The target was a bacterial HTH hxlR-type domain-containing protein.

Target sequence: MVNEAADDSEICCPSRLVLDRIGDKWSVLIVLNLGDGPKRFSELRGVLHHVTPKVLTYTLRGMERDGLLTRTVFAEVPPRVEYELTPLGHSLRPVMEPITTWAEEHVDEVLSLRKAHDTRSADEFAG

Starting nanobody, numbered sequentially like the target: EVQLVESGGGLVQAGGSLRLSCVASGIRLKYHILAWYRQPPGNERDWVATIYQESTNYADSVKGRFTVSRDNAKNTLYLQMNSLEPEDTATYYCWDLLKEIWGQGTLVTVSS

All structures and binding effects described here were computed, and none was measured.

The first step, Y31G+Y52F+S55T, made predicted affinity much lower. The binder's Tyr31 had lain against target Val107, Asp108 and Leu111 and hydrogen-bonded to Asp108, while its CDR2 residues Tyr52 and Ser55 had met target His50. The variant could not be placed reliably. Glycine removed an entire aromatic side chain, a plausible cost, but the three changes could not be judged separately.

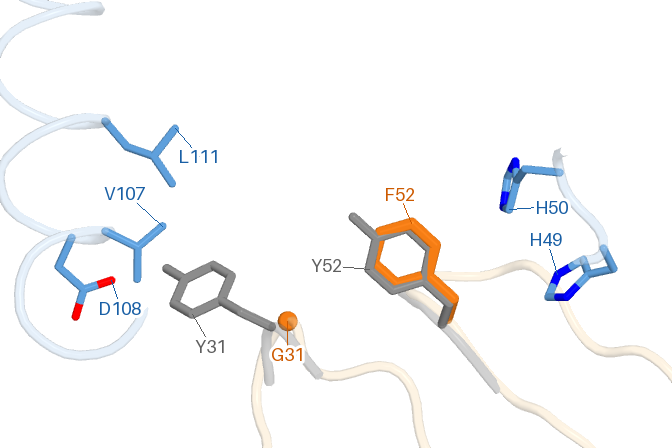
Y31G and Y52F overlaid on the baseline complex near target His49, His50, Val107, Asp108 and Leu111, with old side chains gray, new ones orange and target residues blue. Dashes in these pictures mark polar contacts in a single prediction; the text goes by what most predictions agree on, which may be fewer bonds.

With E100R in CDR3, the modelled interface deteriorated. Glu100 had rested on target Leu32 and formed a salt bridge with Arg93. Arginine gained salt bridges to target Asp36 and Glu97 and hydrogen bonds to the backbone of Leu32 and Gly35, but it brought a positive charge close to Arg93. That repulsion, along with lost packing by binder Asn57 and Trp102, may have outweighed the gains.

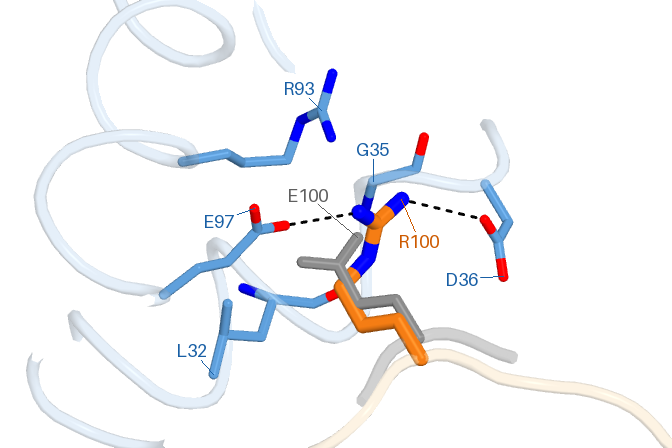
E100R with target Leu32, Gly35, Asp36, Arg93 and Glu97.

Predicted affinity was also lower for K30E. Lys30, in CDR1, had made no consistent contact with the target, and the variant had no dependable binding geometry, so contacts did not explain the result. One possibility was that reversing the charge disfavored a loop that approached target Glu104 and Asp108.

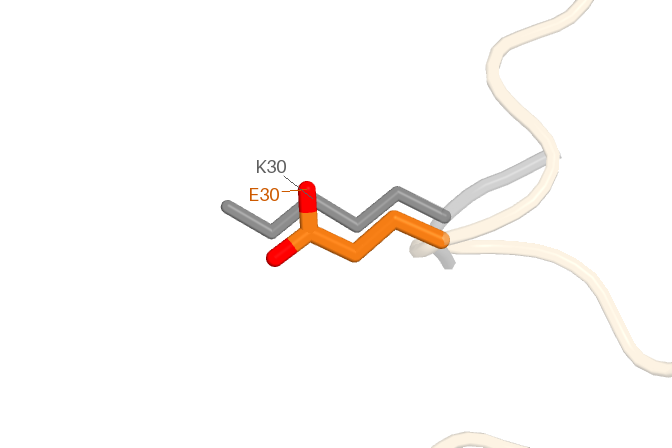
K30E superimposed on the baseline complex, with no target residue near enough to show.

S55R caused the modelled interface to deteriorate. The small CDR2 serine had fitted against target His49 and His50, hydrogen-bonding to the latter. With arginine, the nanobody bound in a different arrangement and the new side chain lay against target Phe125. A long, charged residue was perhaps hard to accommodate beside the histidines.

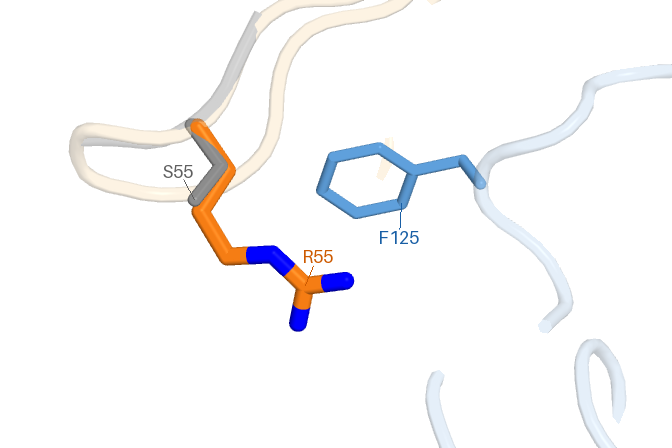
S55R and target Phe125, with the earlier binder overlaid on the new arrangement.

The next step, K99N, gave much lower predicted affinity. Lys99 in CDR3 had formed a salt bridge with target Glu104, and without it no reliable complex emerged. Asparagine is both shorter and uncharged, so either lost reach or lost charge could have been responsible.

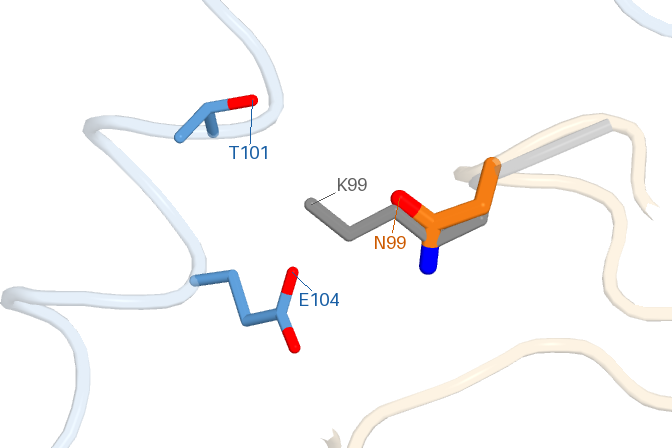
K99N laid over the baseline complex beside target Thr101 and Glu104.

Y52W improved the modelled interface. In CDR2, Tyr52 had packed only against target His50, whereas tryptophan also reached Trp26, Leu29 and Leu48. Binder Thr50 gained contact with His49, although Ser55 lost its hold on both histidines. The larger indole ring probably covered hydrophobic surface that tyrosine had left unused. This variant became the baseline.

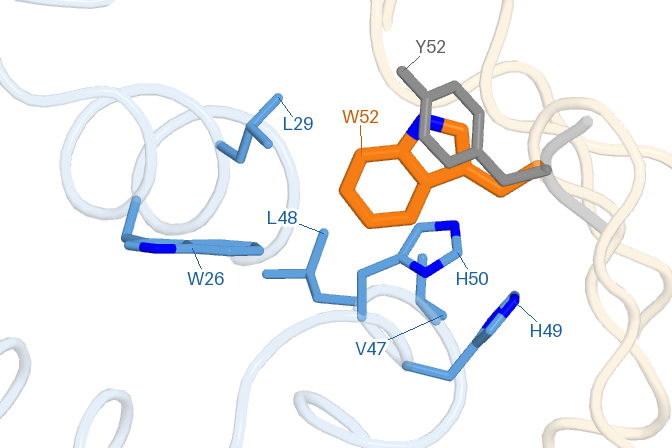
Y52W among target Trp26, Leu29, Val47, Leu48, His49 and His50.

On this new background, predicted affinity was far lower with K99Q. The salt bridge from binder Lys99 to target Glu104 was again removed, and again the binding geometry was uncertain. Glutamine reaches farther than asparagine yet also fared poorly, which suggested that the positive charge mattered.

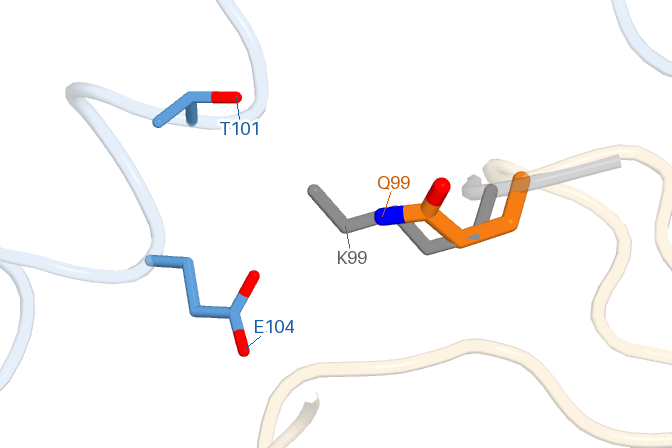
K99Q superimposed on the baseline complex near target Thr101 and Glu104.

The modelled interface deteriorated sharply with R28K+Y31F+L98P. In CDR1, Arg28 had paired with target Asp108 and hydrogen-bonded to the backbone of Glu104, and Tyr31 had also bonded to Asp108. Leu98 in CDR3 had only grazed target Leu29, Leu32 and Thr100. Lysine offers fewer hydrogen-bonding options, phenylalanine lacks the hydroxyl, and proline restricts the backbone. Any of these might have contributed, and the variant yielded no trustworthy complex to examine.

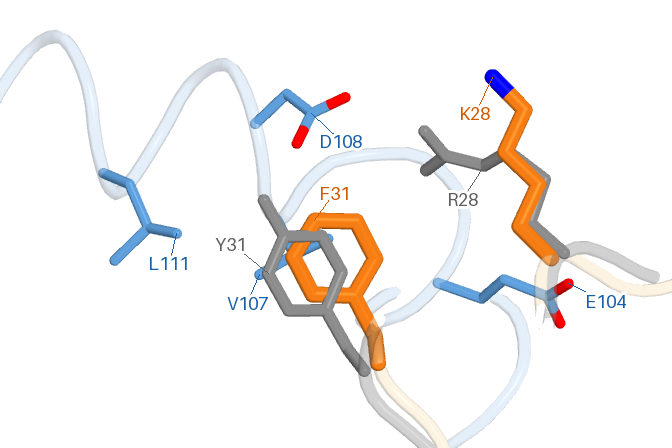
Y31F and R28K overlaid on the baseline complex with target Glu104, Val107, Asp108 and Leu111.

T56S left predicted affinity much lower. Thr56 in CDR2 had merely brushed target His49, and serine made no lasting contact. The losses appeared elsewhere: binder Tyr31 left target Leu111, Thr50 lost its hydrogen bond to the Gly46 backbone, and Trp102 lost its bond to Asp36. Such scattered effects from removing one methyl group suggested a change in how the nanobody sat.

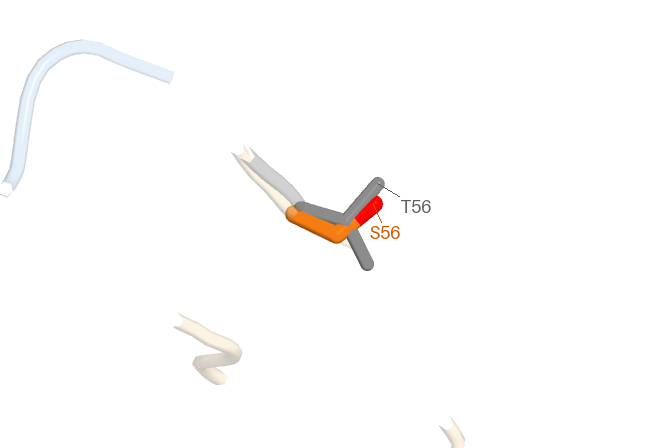
T56S with the earlier binder laid onto the new arrangement and no target residue close enough to draw.

For Q53W+N57L+L97P, the modelled interface deteriorated greatly. Binder Gln53 had been at the fringe of target His50, Asn57 had hydrogen-bonded to the Gly46 backbone and touched His49, and Leu97 had nestled against Leu29, Leu32 and Asn33. The variant had no well-defined placement. Leucine could not replace the asparagine's side-chain hydrogen bond and proline may have distorted CDR3, but neither effect was isolated.

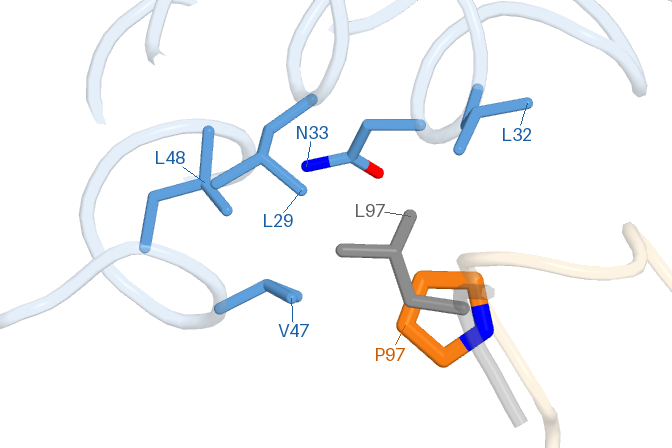
L97P overlaid on the baseline complex among target Leu29, Leu32, Asn33, Val47 and Leu48.

Predicted affinity was much lower after T56G. The model no longer settled on a complex, a result that the faint contact between binder Thr56 and target His49 did not explain. Taken with the serine variant, it hinted that a very small residue here gave CDR2 too little support.

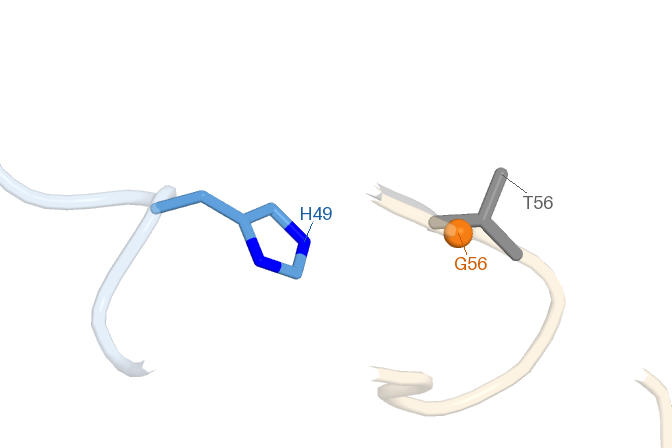
T56G superimposed on the baseline complex beside target His49.

R28L brought a large deterioration of the modelled interface. A leucine in CDR1 could reproduce neither the arginine's salt bridge to target Asp108 nor its side-chain hydrogen bonding, and the nanobody was not placed convincingly. This single change supported the idea that the acidic patch needed a charged partner.

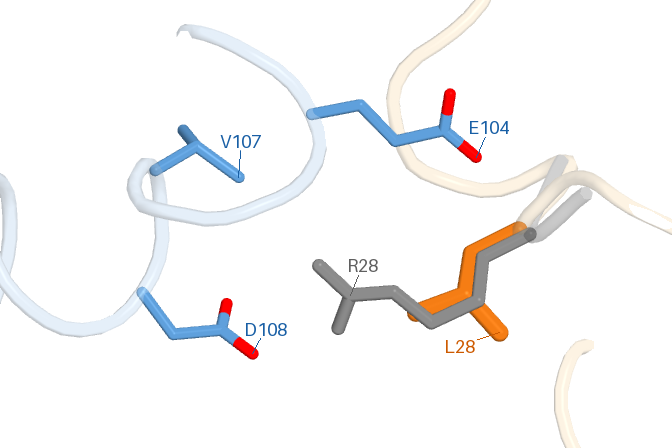
R28L laid over the baseline complex near target Glu104, Val107 and Asp108.

With H32Y, predicted affinity was far lower. His32 in CDR1 had made only marginal contact with target Glu104, and the tyrosine variant gave no reliable geometry. The larger ring may have crowded the loop, though the contacts themselves offered little explanation.

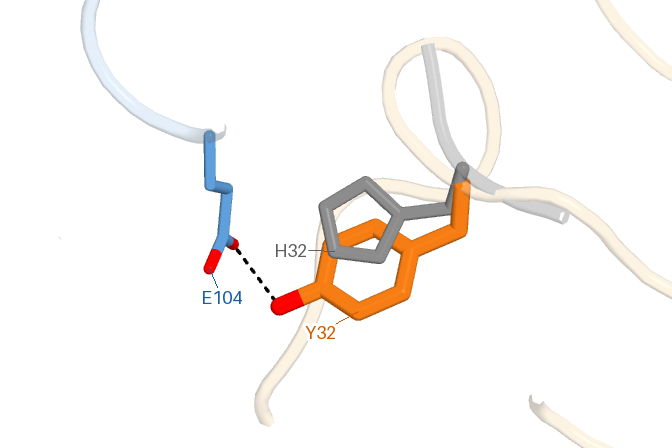
H32Y beside target Glu104.

The modelled interface deteriorated markedly on introducing T50I. Thr50 in CDR2 had hydrogen-bonded to the backbone of target Gly46 while packing against Val47 and His49. Isoleucine retains the branched shape but is larger and has no hydroxyl. The variant's placement was uncertain, possibly because a nonpolar group now faced a backbone group that needed a partner.

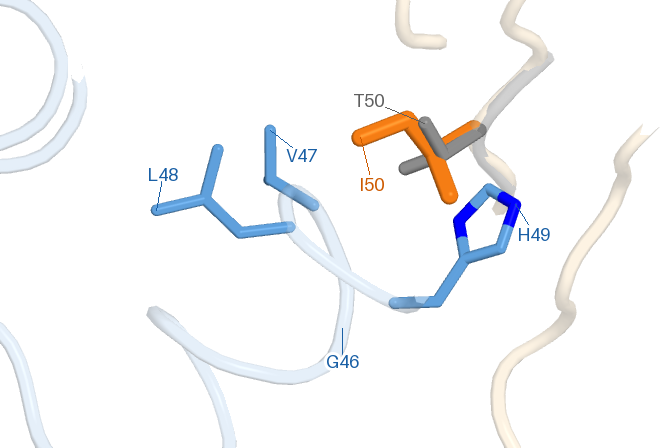
T50I overlaid on the baseline complex with target Gly46, Val47, Leu48 and His49.

L97I resulted in much lower predicted affinity. Leu97 in CDR3 had fitted against target Leu29, Leu32 and Asn33, whereas its isomer produced no dependable complex. The two residues have the same size and similar hydrophobicity, so branching nearer the backbone probably spoiled either the fit or the loop's conformation.

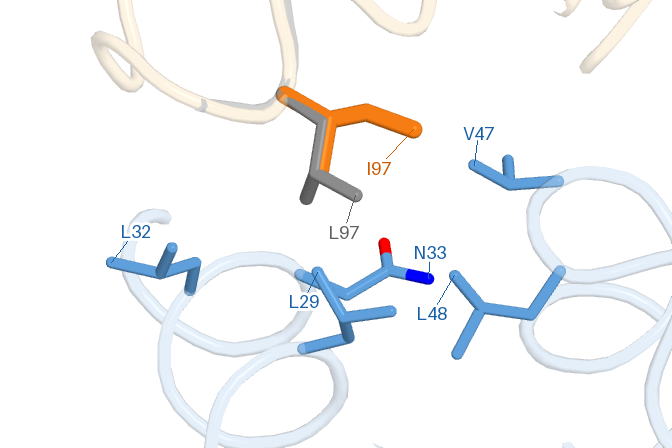
L97I superimposed on the baseline complex among target Leu29, Leu32, Asn33, Val47 and Leu48.

Predicted affinity was higher with I51Y+T56Q+E100Q. In CDR2, position 51 had no regular target contact before or after, and Gln56 skimmed target His49 as threonine had. In CDR3, Gln100 stayed against target Leu32, added a hydrogen bond to its backbone, and exchanged the Arg93 salt bridge for a hydrogen bond. An amide can both donate and accept, which plausibly suited these two partners. Binder Trp52 and Gln53 also gained hydrogen bonds to target His50, while Trp95 lost contact with Val47 and Leu97 with Leu29. No one change could be credited, and all three were carried into the new baseline.

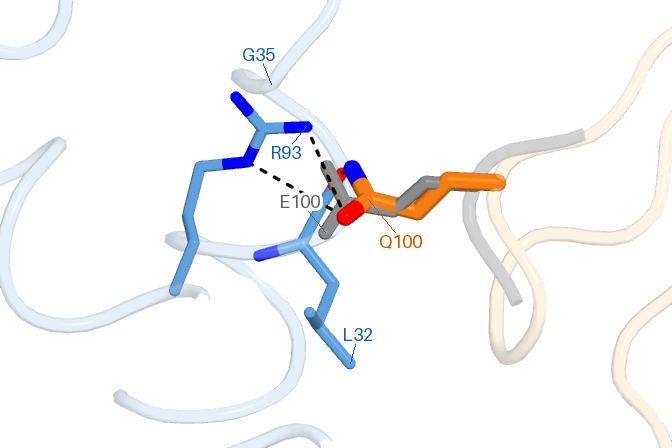
E100Q with target Leu32, Gly35 and Arg93.

The step R28Y+S55F+N57F made the modelled interface deteriorate severely. Binder Arg28 had been paired with target Asp108, Ser55 was by then hydrogen-bonded to His49, and Asn57 was bonded to the Gly46 backbone. No credible complex formed with aromatic rings in all three places. Losing these polar links together was a likely cause, though their shares were unknown.

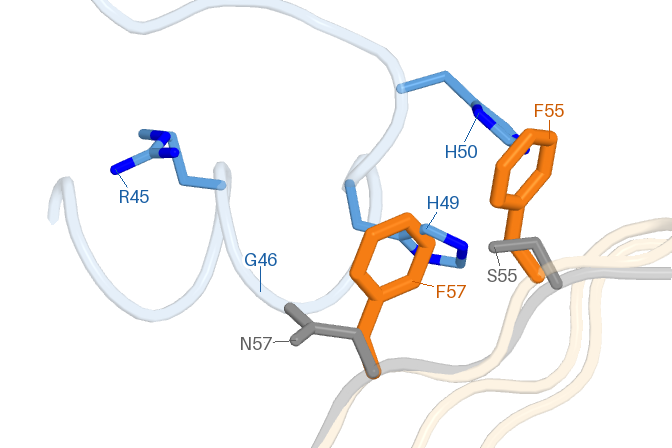
N57F and S55F overlaid on the baseline complex near target Arg45, Gly46, His49 and His50.

S55M+L97F+L98M gave far lower predicted affinity. Methionine removed the binder hydroxyl that had bonded to target His49, phenylalanine put a rigid ring where Leu97 had met Leu32 and Asn33, and the other methionine replaced the lightly engaged Leu98. The binding geometry was unresolved. The result was consistent with a shape requirement at position 97, without establishing that as the cause.

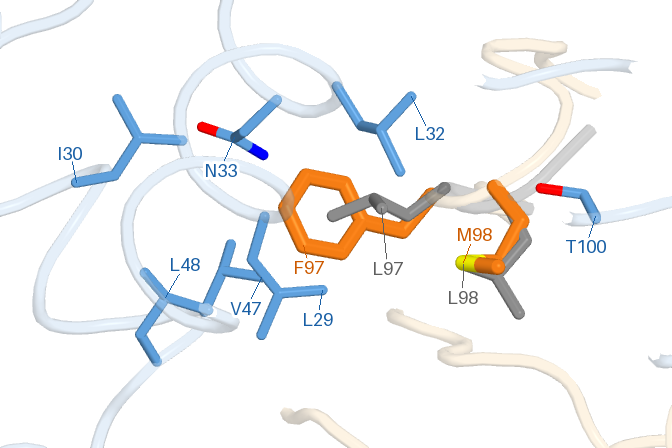
L97F and L98M with target Leu29, Ile30, Leu32, Asn33, Val47, Leu48 and Thr100.

Predicted affinity was essentially unchanged by Y31H+S55N+Q56Y. Binder His31 kept the hydrogen bond to target Asp108 and the packing on Val107, and packed against Asp108 instead of Leu111. Asn55 rested on target His50 in place of the serine's bond to His49, while Tyr56 remained peripheral. Preserving a ring that could hydrogen-bond at position 31 may have helped the set to be tolerated. The baseline was retained.

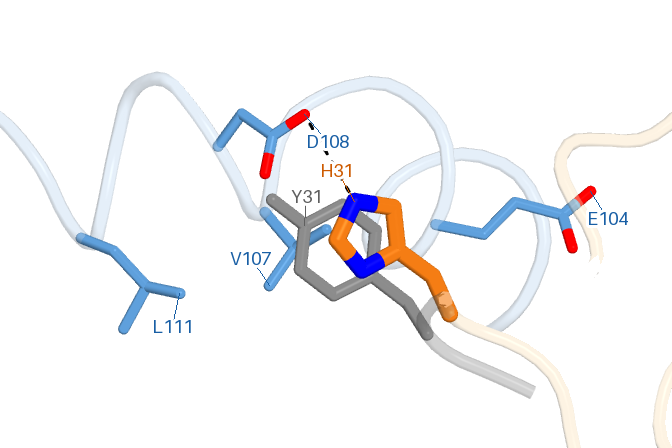
Y31H with target Glu104, Val107, Asp108 and Leu111.

The best design overall carried I51Y+Y52W+T56Q+E100Q. Its predicted affinity was much higher than that of the starting nanobody, although confidence in its modelled interface was only moderate.

Final sequence: EVQLVESGGGLVQAGGSLRLSCVASGIRLKYHILAWYRQPPGNERDWVATYWQESQNYADSVKGRFTVSRDNAKNTLYLQMNSLEPEDTATYYCWDLLKQIWGQGTLVTVSS

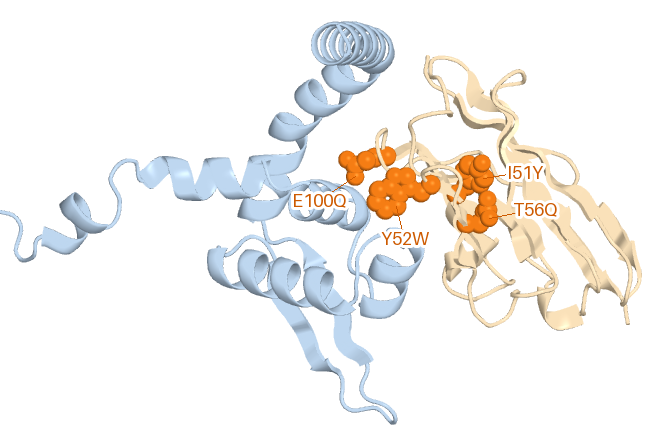
The whole final complex, with the target pale blue, the binder pale orange and side chains that differ from the start shown as orange spheres.

Against this target, the predictions favored positive binder residues facing the acidic helix: Arg28 for target Asp108 and Lys99 for Glu104. Beside them, a ring able to hydrogen-bond, tyrosine or possibly histidine, suited position 31. On the hydrophobic surface, they favored tryptophan at binder position 52, against target Trp26, Leu29 and Leu48, and leucine at 97, against Leu32 and Asn33.

The target's Gly46 to His50 stretch was best served by compact polar residues, notably binder Thr50, with Asn57 and Ser55 alongside. Near target Arg93, glutamine at binder position 100 belonged to the best combination, whereas arginine was disfavored. Framework residues Tyr37, Trp47 and Trp102, along with Trp95 in CDR3, also contacted the target but were never varied.

The predictions argued against removing the positive charges at binder positions 28 and 99, reversing the charge at 30, or placing isoleucine at 50 or 97 or arginine at 55. They also disfavored tyrosine at 32 and serine or glycine at 56, two positions where even a lightly contacting residue proved sensitive to replacement.